# Fitting an antibody Fv to a nucleotidyltransferase

A loop phenylalanine, surrounded by antibody side chains, is the landmark of this site on a nucleotidyltransferase from Actinomycetota. Nearby strands offer glutamates, arginines and a small hydrophobic patch.

Target sequence: MNAPRPALVEQGFDGAPRVVNRQLVAVVREEWRVVDRWWTEEPVDRRYFDVVLESGQNVCVYRDQEASSWFTQNA

Starting Fv: VH: EVTLKESGPALVKPTQTLTLTCTFSGFSPSSFSFVYGWIRQPPGKALEWLANINWEDKKAYNPSLKNRLTISKDTSKNQVVLTMTNMDPVDTATYYCARRRGMNSVVWGQGTMVTVSS VL: DIQMTQSPSSLSASVGDRVTITCLASEDISGVLAWYQQKPGKAPKLLIYAASFLQSGVPSRFSGSGSGTDYTLTISSLQPEDFATYYCQQLYGDSATFGGGTKVEIK

Folding the sequences together gives this model.
Amino acid sequence: MNAPRPALVEQGFDGAPRVVNRQLVAVVREEWRVVDRWWTEEPVDRRYFDVVLESGQNVCVYRDQEASSWFTQNA
Amino acid sequence: EVTLKESGPALVKPTQTLTLTCTFSGFSPSSFSFVYGWIRQPPGKALEWLANINWEDKKAYNPSLKNRLTISKDTSKNQVVLTMTNMDPVDTATYYCARRRGMNSVVWGQGTMVTVSS
Amino acid sequence: DIQMTQSPSSLSASVGDRVTITCLASEDISGVLAWYQQKPGKAPKLLIYAASFLQSGVPSRFSGSGSGTDYTLTISSLQPEDFATYYCQQLYGDSATFGGGTKVEIK
Repeated sequence: MNAPRPALVEQGFDGAPRVVNRQLVAVVREEWRVVDRWWTEEPVDRRYFDVVLESGQNVCVYRDQEASSWFTQNA
Repeated sequence: EVTLKESGPALVKPTQTLTLTCTFSGFSPSSFSFVYGWIRQPPGKALEWLANINWEDKKAYNPSLKNRLTISKDTSKNQVVLTMTNMDPVDTATYYCARRRGMNSVVWGQGTMVTVSS
Repeated sequence: DIQMTQSPSSLSASVGDRVTITCLASEDISGVLAWYQQKPGKAPKLLIYAASFLQSGVPSRFSGSGSGTDYTLTISSLQPEDFATYYCQQLYGDSATFGGGTKVEIK
């Protein structure tokens, strides 16, 4: 898995991704949240989603809650 | 498997406030992506979305009814509540609650008929 | 607020007919659309999610297509159990707007 890449994501009312880099999300398989270093000036708060896109591709997508920005990671 | 059940009065007089409770039971894994909503359907007419609430208590309301609706949830009681003020005979409908996760998962309650009449 | 215009409002068809129902969104909803079937006295049943994906347990004669603002539900060969009312719903915005419904009746 290489470094996360910035992604263009449109989210739904629930905060979950609906569209990732112009591809529709067909299924959200798993979701989780990572919260760390909240006691520092560099906190980590991320919501992760394991998704299947309309192409059939599996992608891990996360939102950095502090910066309100989205990233993709390949397994 | 989760089931949803609407409860509340079957008959309401004009101007009264309607309170409906959706109780969900059965297996229900935690999710940051659950959305609970209310939908109504007057007899013989179309489905009309009323309100949604998400895990973070973000709320959205049908704009034409916004001033009359309040949605809330109590996860400790497995309940979502809809309040609708100033009821009128045109609000006579079957009221449904629903829970959605993502795009491919939705569970509906059986619906409860509410009649608004003098 | 995103409005959904569904057509036709009703249609009459025979068993074996190909049926096409359309929904037009007032703005681009990027395929974030569901199709439901509803029979009298019952809650709606999800048929199609994400515009074109068939829900588990739904017969393959049902299909969905479209993008942007224009979406279509097709029943390739109508069966007796398909006489029902069909609704689209957009889930793109914060509002979760339904179309006006299409009643499919026996000719």

Heavy- and light-chain residues carry the prefixes H: and L:, while target residues, such as that phenylalanine, F13, carry none. Numbering runs sequentially along each chain. All structures and all shifts in binding are computed, and none has been checked by experiment.

## H:N54K

H:N54 in CDR-H2 rests against F13 and hydrogen-bonds to its backbone. Lysine here is strongly disfavored by the calculation. No reliable pose emerges, but a long, charged side chain probably cannot reproduce that close-range bond.

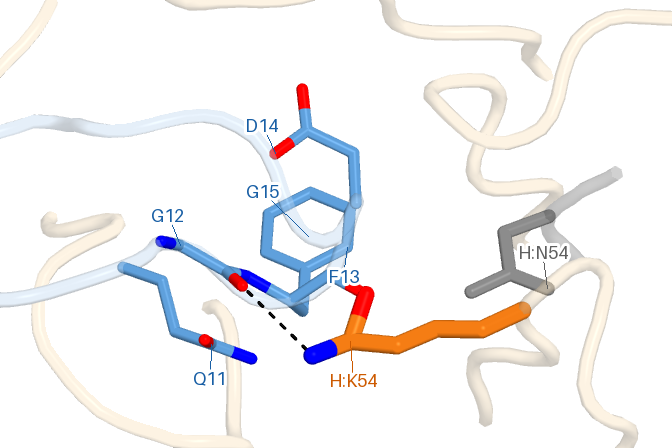
H:N54K near F13 and D14, with the old side chain gray, the new one orange and target residues blue. These views use one predicted model apiece and draw its polar contacts as dashes; the text counts only contacts that most of the models share.

## H:S33R

In CDR-H1, H:S33 hydrogen-bonds to E31 through both backbone and hydroxyl. The arginine variant underperforms in silico. Its placement is uncertain, though arginine may be too bulky here to profit from the acidic neighbor.

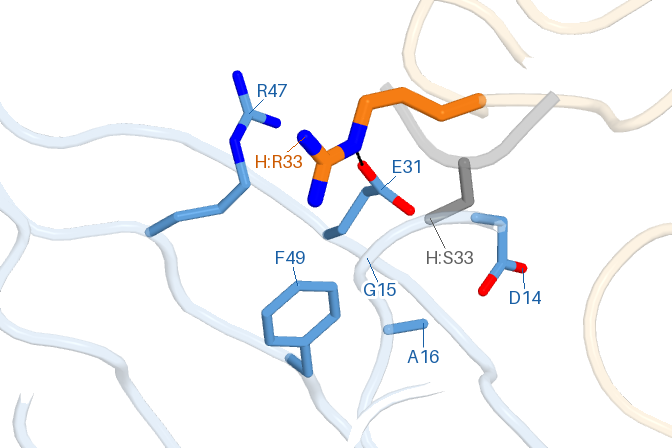
H:S33R among D14, E31, R47 and F49.

## L:V32L

L:V32 in CDR-L1 lies against R18. Lengthening it to leucine is expected to hurt. Leucine still meets R18, and the H:G102 backbone gains a bond to D14, but H:M103 and L:A50 leave L24, and H:R101 loses its bond to V28. The extra bulk may displace neighboring loops.

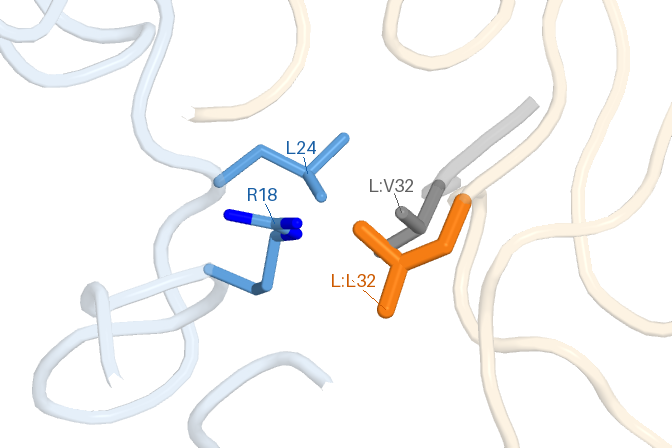
L:V32L beside R18 and L24.

## L:F53N

The ring of L:F53 in CDR-L2 covers A26 and E54. Asparagine is predicted to diminish binding. Without a trustworthy model of this complex, lost nonpolar packing is only a plausible explanation.

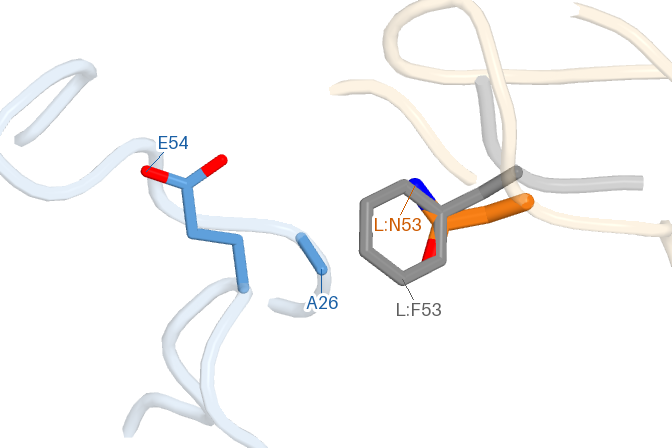
L:F53N with A26 and E54.

## H:R101H

H:R101 in CDR-H3 donates a hydrogen bond to the V28 backbone. The histidine variant outperforms the starting Fv in silico and becomes the working design. Histidine packs against V28 and hydrogen-bonds to E31. CDR-H1 adjusts too: H:S31 switches to the backbone of E31, and H:F32 trades its E31 bond and R33 contact for packing against E30 and E31. A compact ring seems to suit this space better than a long cation.

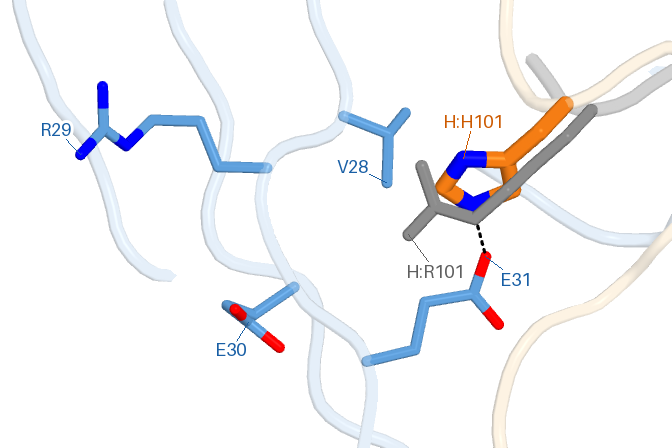
H:R101H alongside the stretch from V28 to E31.

## H:S33T, H:M103L and L:A96Y

At this point H:S33 bonds to E31 and R47, H:M103 in CDR-H3 touches R18 and L24, and L:A96 in CDR-L3 has no lasting target contact. Installing threonine, leucine and tyrosine, respectively, is computed to be favorable, and all three are carried forward.

Threonine keeps the E31 bonds, drops the one to R47, and packs against D14, E31 and F49. Leucine retains only R18, while tyrosine reaches F13 and hydrogen-bonds to R18. Some recent gains disappear, including the packing of H:H101 against V28. Better filling around E31 and F13 may outweigh these losses, but this variant cannot apportion the credit.

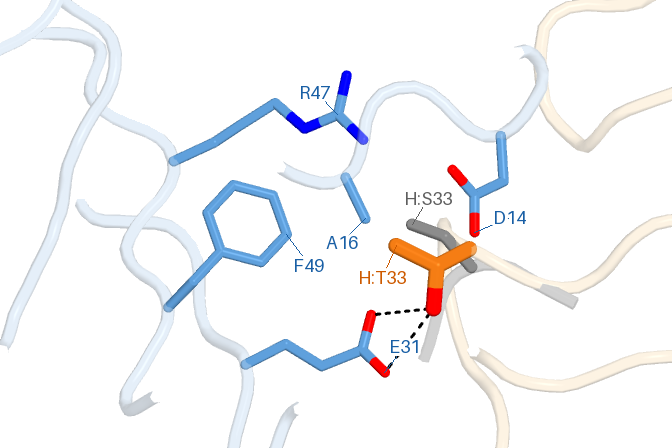
H:S33T surrounded by D14, E31, R47 and F49.

## H:S31T

H:S31 in CDR-H1 offers a hydrogen bond to E31. Threonine leaves predicted binding essentially unchanged, so serine stays. The bond gives way to packing, H:F32 regains its backbone bond to E31, and H:H101 returns to V28, while L:V32 loses R18. These shifts may simply cancel.

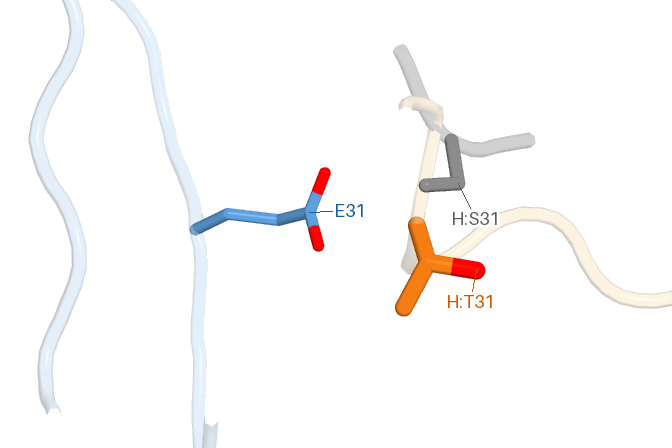
H:S31T next to E31.

## L:G93N

L:G93 in CDR-L3 only grazes F13. The calculation disfavors asparagine, which makes no more contact than glycine does. The contacts leave this unexplained, though the loop may need glycine's backbone freedom.

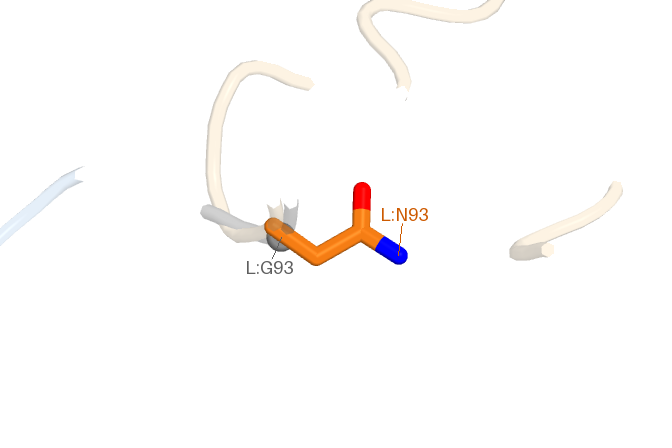
L:G93N, with no target residue near enough to show.

## H:K58Y

H:K58 in CDR-H2 leans on F13. A tyrosine in its place underperforms in silico. The ring hardly reaches F13, suggesting that lysine's flexible methylene chain follows the phenylalanine more closely than a rigid aromatic can.

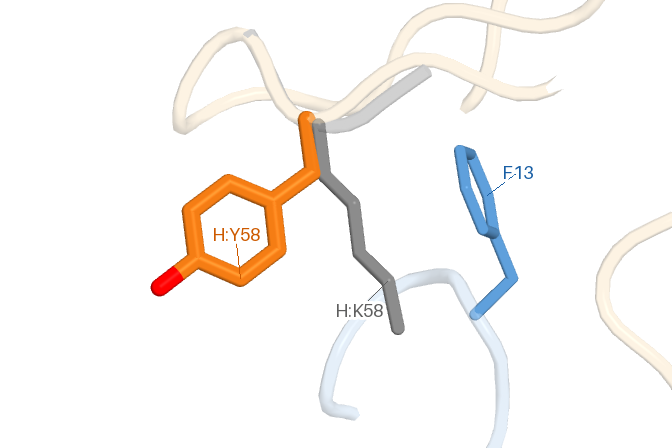
H:K58Y near F13.

## L:G31M, L:Y49V and L:Y92F

L:G31 in CDR-L1 brushes L24, the framework residue L:Y49 sits against V27, and L:Y92 in CDR-L3 hydrogen-bonds to E10. Changing them to methionine, valine and phenylalanine is expected to hurt.

Methionine adds little at L24, valine falls short of V27, and phenylalanine lacks the hydroxyl for E10. The light chain also loses contacts with L24, E54 and R18, although the heavy chain gains packing against R33 and R47. The light chain's hold appears to loosen, but no single substitution can be blamed.

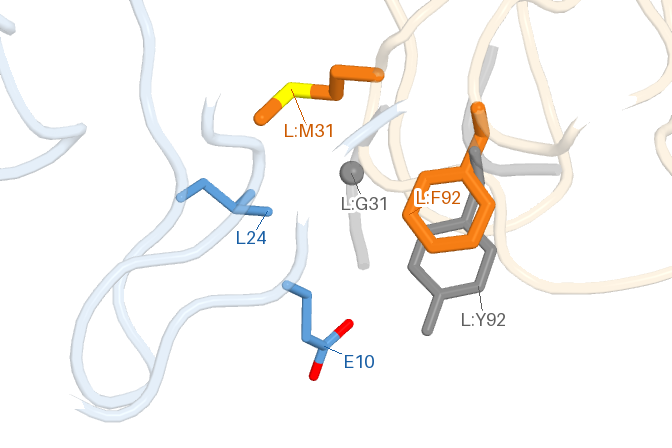
L:Y92F and L:G31M with E10 and L24.

## H:N52L

H:N52 is another CDR-H2 residue lining F13. Leucine is computed to be neutral and is not kept. It packs against F13 too, so size may matter more than polarity here.

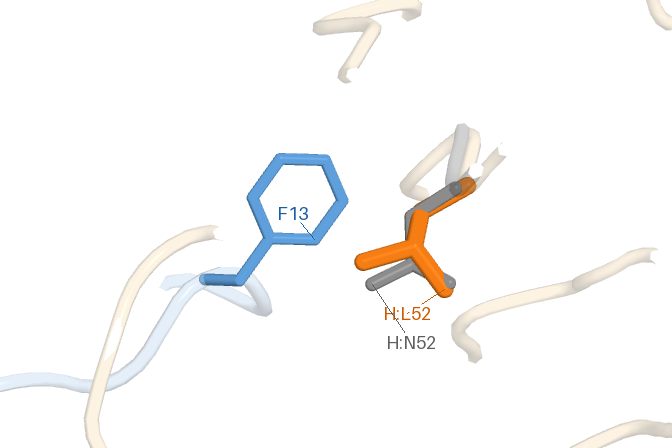
H:N52L beside F13.

## H:R100Y

H:R100 in CDR-H3 makes no persistent contact with the target. Tyrosine is predicted to boost binding and joins the working design. It makes no lasting contact either, but the H:F32 backbone picks up its bond to E31. The effect is presumably indirect, perhaps through loop shape or the removal of a positive charge.

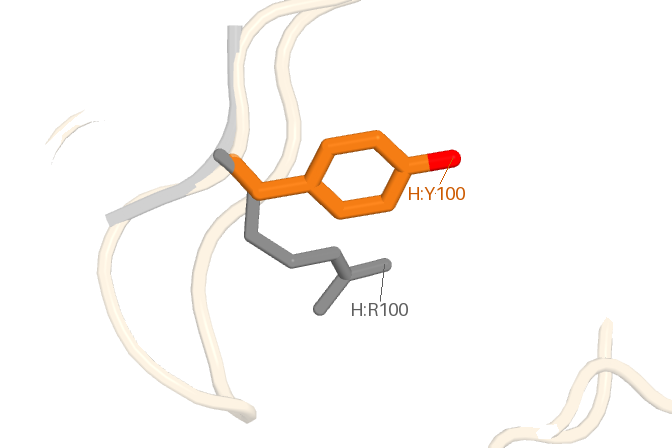
H:R100Y, with no target residue within drawing range.

## H:F32Y

H:F32 in CDR-H1 now holds E31 through its backbone. The tyrosine variant performs about the same in silico and is set aside. It preserves that bond and adds packing against R47, a gain possibly offset by H:H101 losing its bond to E31.

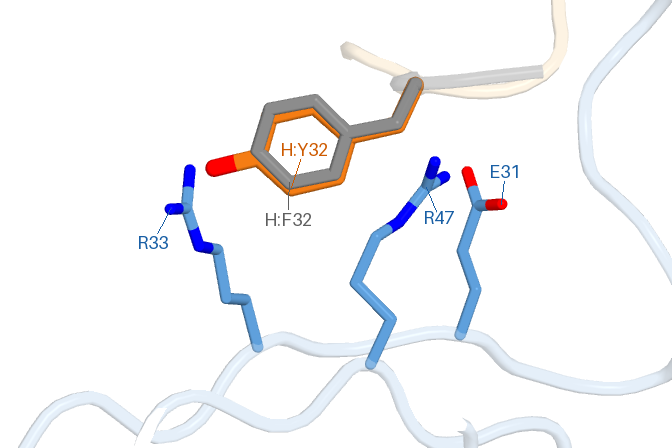
H:F32Y among E31, R33 and R47.

## H:F34Y

H:F34, also in CDR-H1, does not steadily engage the target. The calculation is indifferent to tyrosine, and phenylalanine remains. The added hydroxyl finds no target partner, which probably accounts for the result.

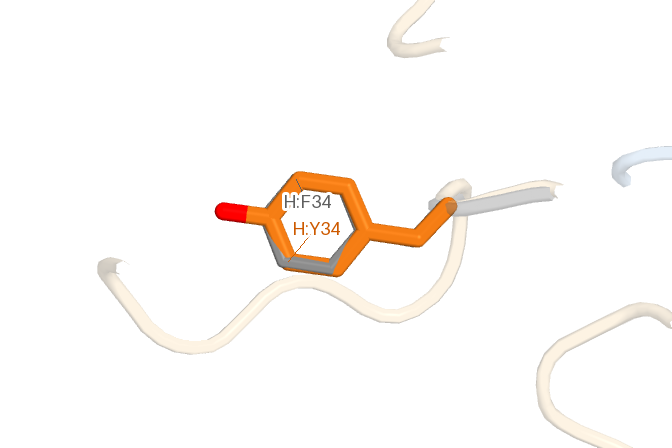
H:F34Y, with no target residue close enough to appear.

## H:T33H

H:T33 nestles against D14 and E31 and hydrogen-bonds to the latter. Histidine is computed to be unfavorable. It still bonds to E31 and spreads onto G15, R47 and F49, with further contacts from H:W55 and H:H101, yet H:S31 and H:F32 both lose their E31 bonds. Taken with the arginine variant, this suggests that large side chains here disturb the loop's fit around E31.

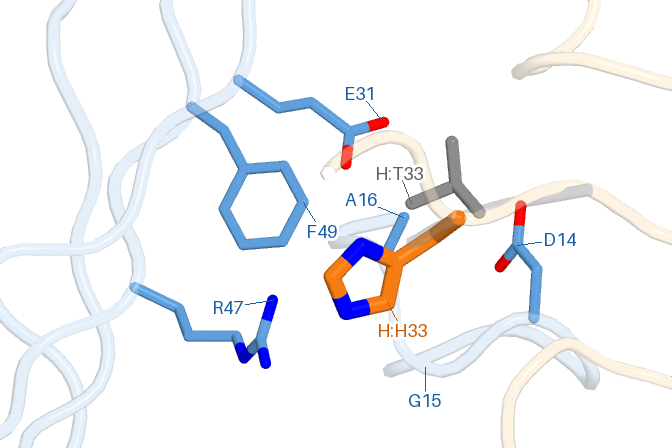
H:T33H amid D14, G15, E31, R47 and F49.

## L:Y92H, L:G93F and L:D94V

Along CDR-L3, L:Y92 packs against and bonds to E10, L:G93 skims F13, and L:D94 rests on it. The histidine, phenylalanine and valine combination is predicted to diminish binding. Histidine scarcely meets E10, phenylalanine finds no stable partner, and valine keeps the F13 contact, while H:W55 gains R47. Losing the E10 bond or the glycine could each contribute.

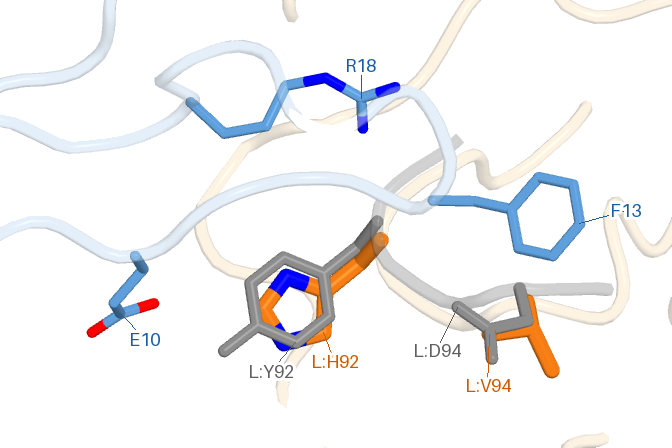
L:Y92H and L:D94V with E10, F13 and R18.

## L:Y96Q

L:Y96 packs against F13 and hydrogen-bonds to R18. With glutamine there, the variant underperforms the working design in silico. The R18 bond is gone and contact with F13 becomes marginal, which argues that tyrosine's ring and reach are useful in their own right.

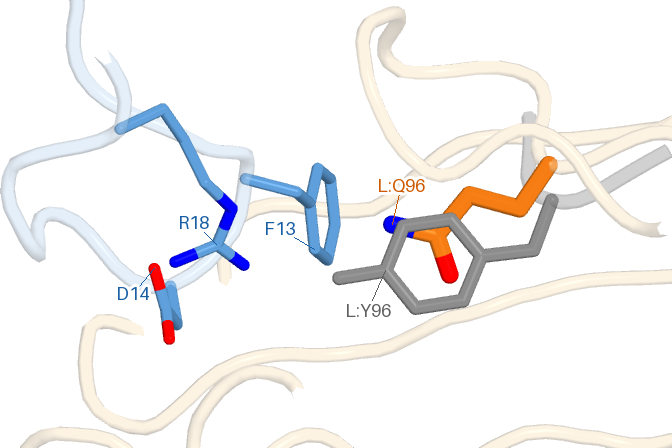
L:Y96Q near F13, D14 and R18.

## H:H101F

H:H101 hydrogen-bonds to E31. Phenylalanine is expected neither to help nor to hurt, so histidine is retained. The new ring packs against E31, and H:T33 gains contact with A16. Histidine's advantage over arginine may therefore owe more to shape or reduced charge than to its hydrogen bond.

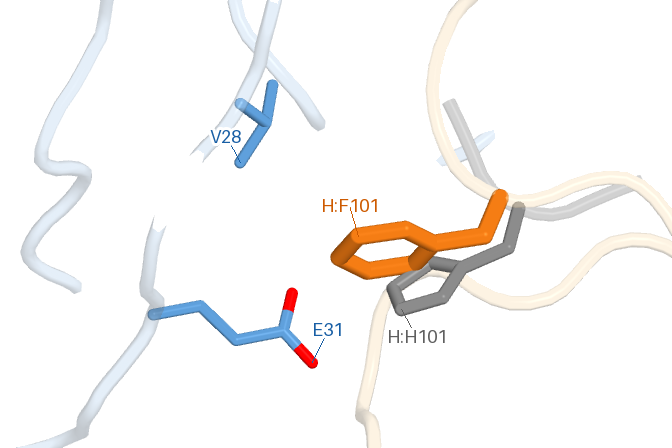
H:H101F beside V28 and E31.

## The resulting design

The best design carries H:S33T, H:R100Y, H:R101H, H:M103L and L:A96Y. It outperforms the starting Fv in silico by a wide margin, and its confidently modelled interface also includes a salt bridge from H:E56 to R47.

Final Fv: VH: EVTLKESGPALVKPTQTLTLTCTFSGFSPSSFTFVYGWIRQPPGKALEWLANINWEDKKAYNPSLKNRLTISKDTSKNQVVLTMTNMDPVDTATYYCARYHGLNSVVWGQGTMVTVSS VL: DIQMTQSPSSLSASVGDRVTITCLASEDISGVLAWYQQKPGKAPKLLIYAASFLQSGVPSRFSGSGSGTDYTLTISSLQPEDFATYYCQQLYGDSYTFGGGTKVEIK

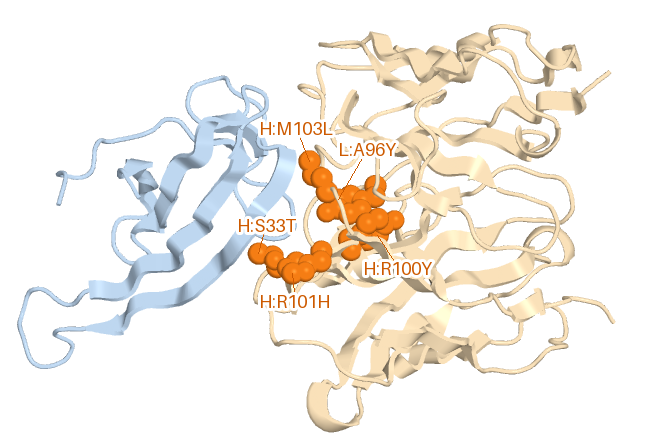
The final complex, with the target pale blue, the binder pale orange and the substituted side chains as orange spheres.

## What this target wants

The predictions favor a snug enclosure for F13, built from H:V35, CDR-H2 and CDR-L3. Among the residues tried, they prefer asparagine at H:54 for the backbone bond, lysine at H:58 for packing, and tyrosine at L:96 to span F13 and R18. H:52 accepts asparagine or leucine.

Around E31, they favor hydrogen bonds from CDR-H1, a small hydroxyl-bearing residue at H:33 and a ring at H:101. Tyrosine is preferred to arginine at H:100, apparently for indirect reasons, while conservative changes at H:31, H:32 and H:34 make little difference.

On the light chain, the calculation supports an aromatic at L:53 over A26 and E54, valine at L:32 and glycine at L:93. The tyrosines at L:49 and L:92, facing V27 and E10, also look worth keeping, though that evidence comes from combined substitutions.

The predictions argue against long cations at H:33 and H:54, extra bulk at L:32, and exchanging contacting aromatics for smaller polar residues. Added contacts alone are a poor guide, especially when they cost established hydrogen bonds.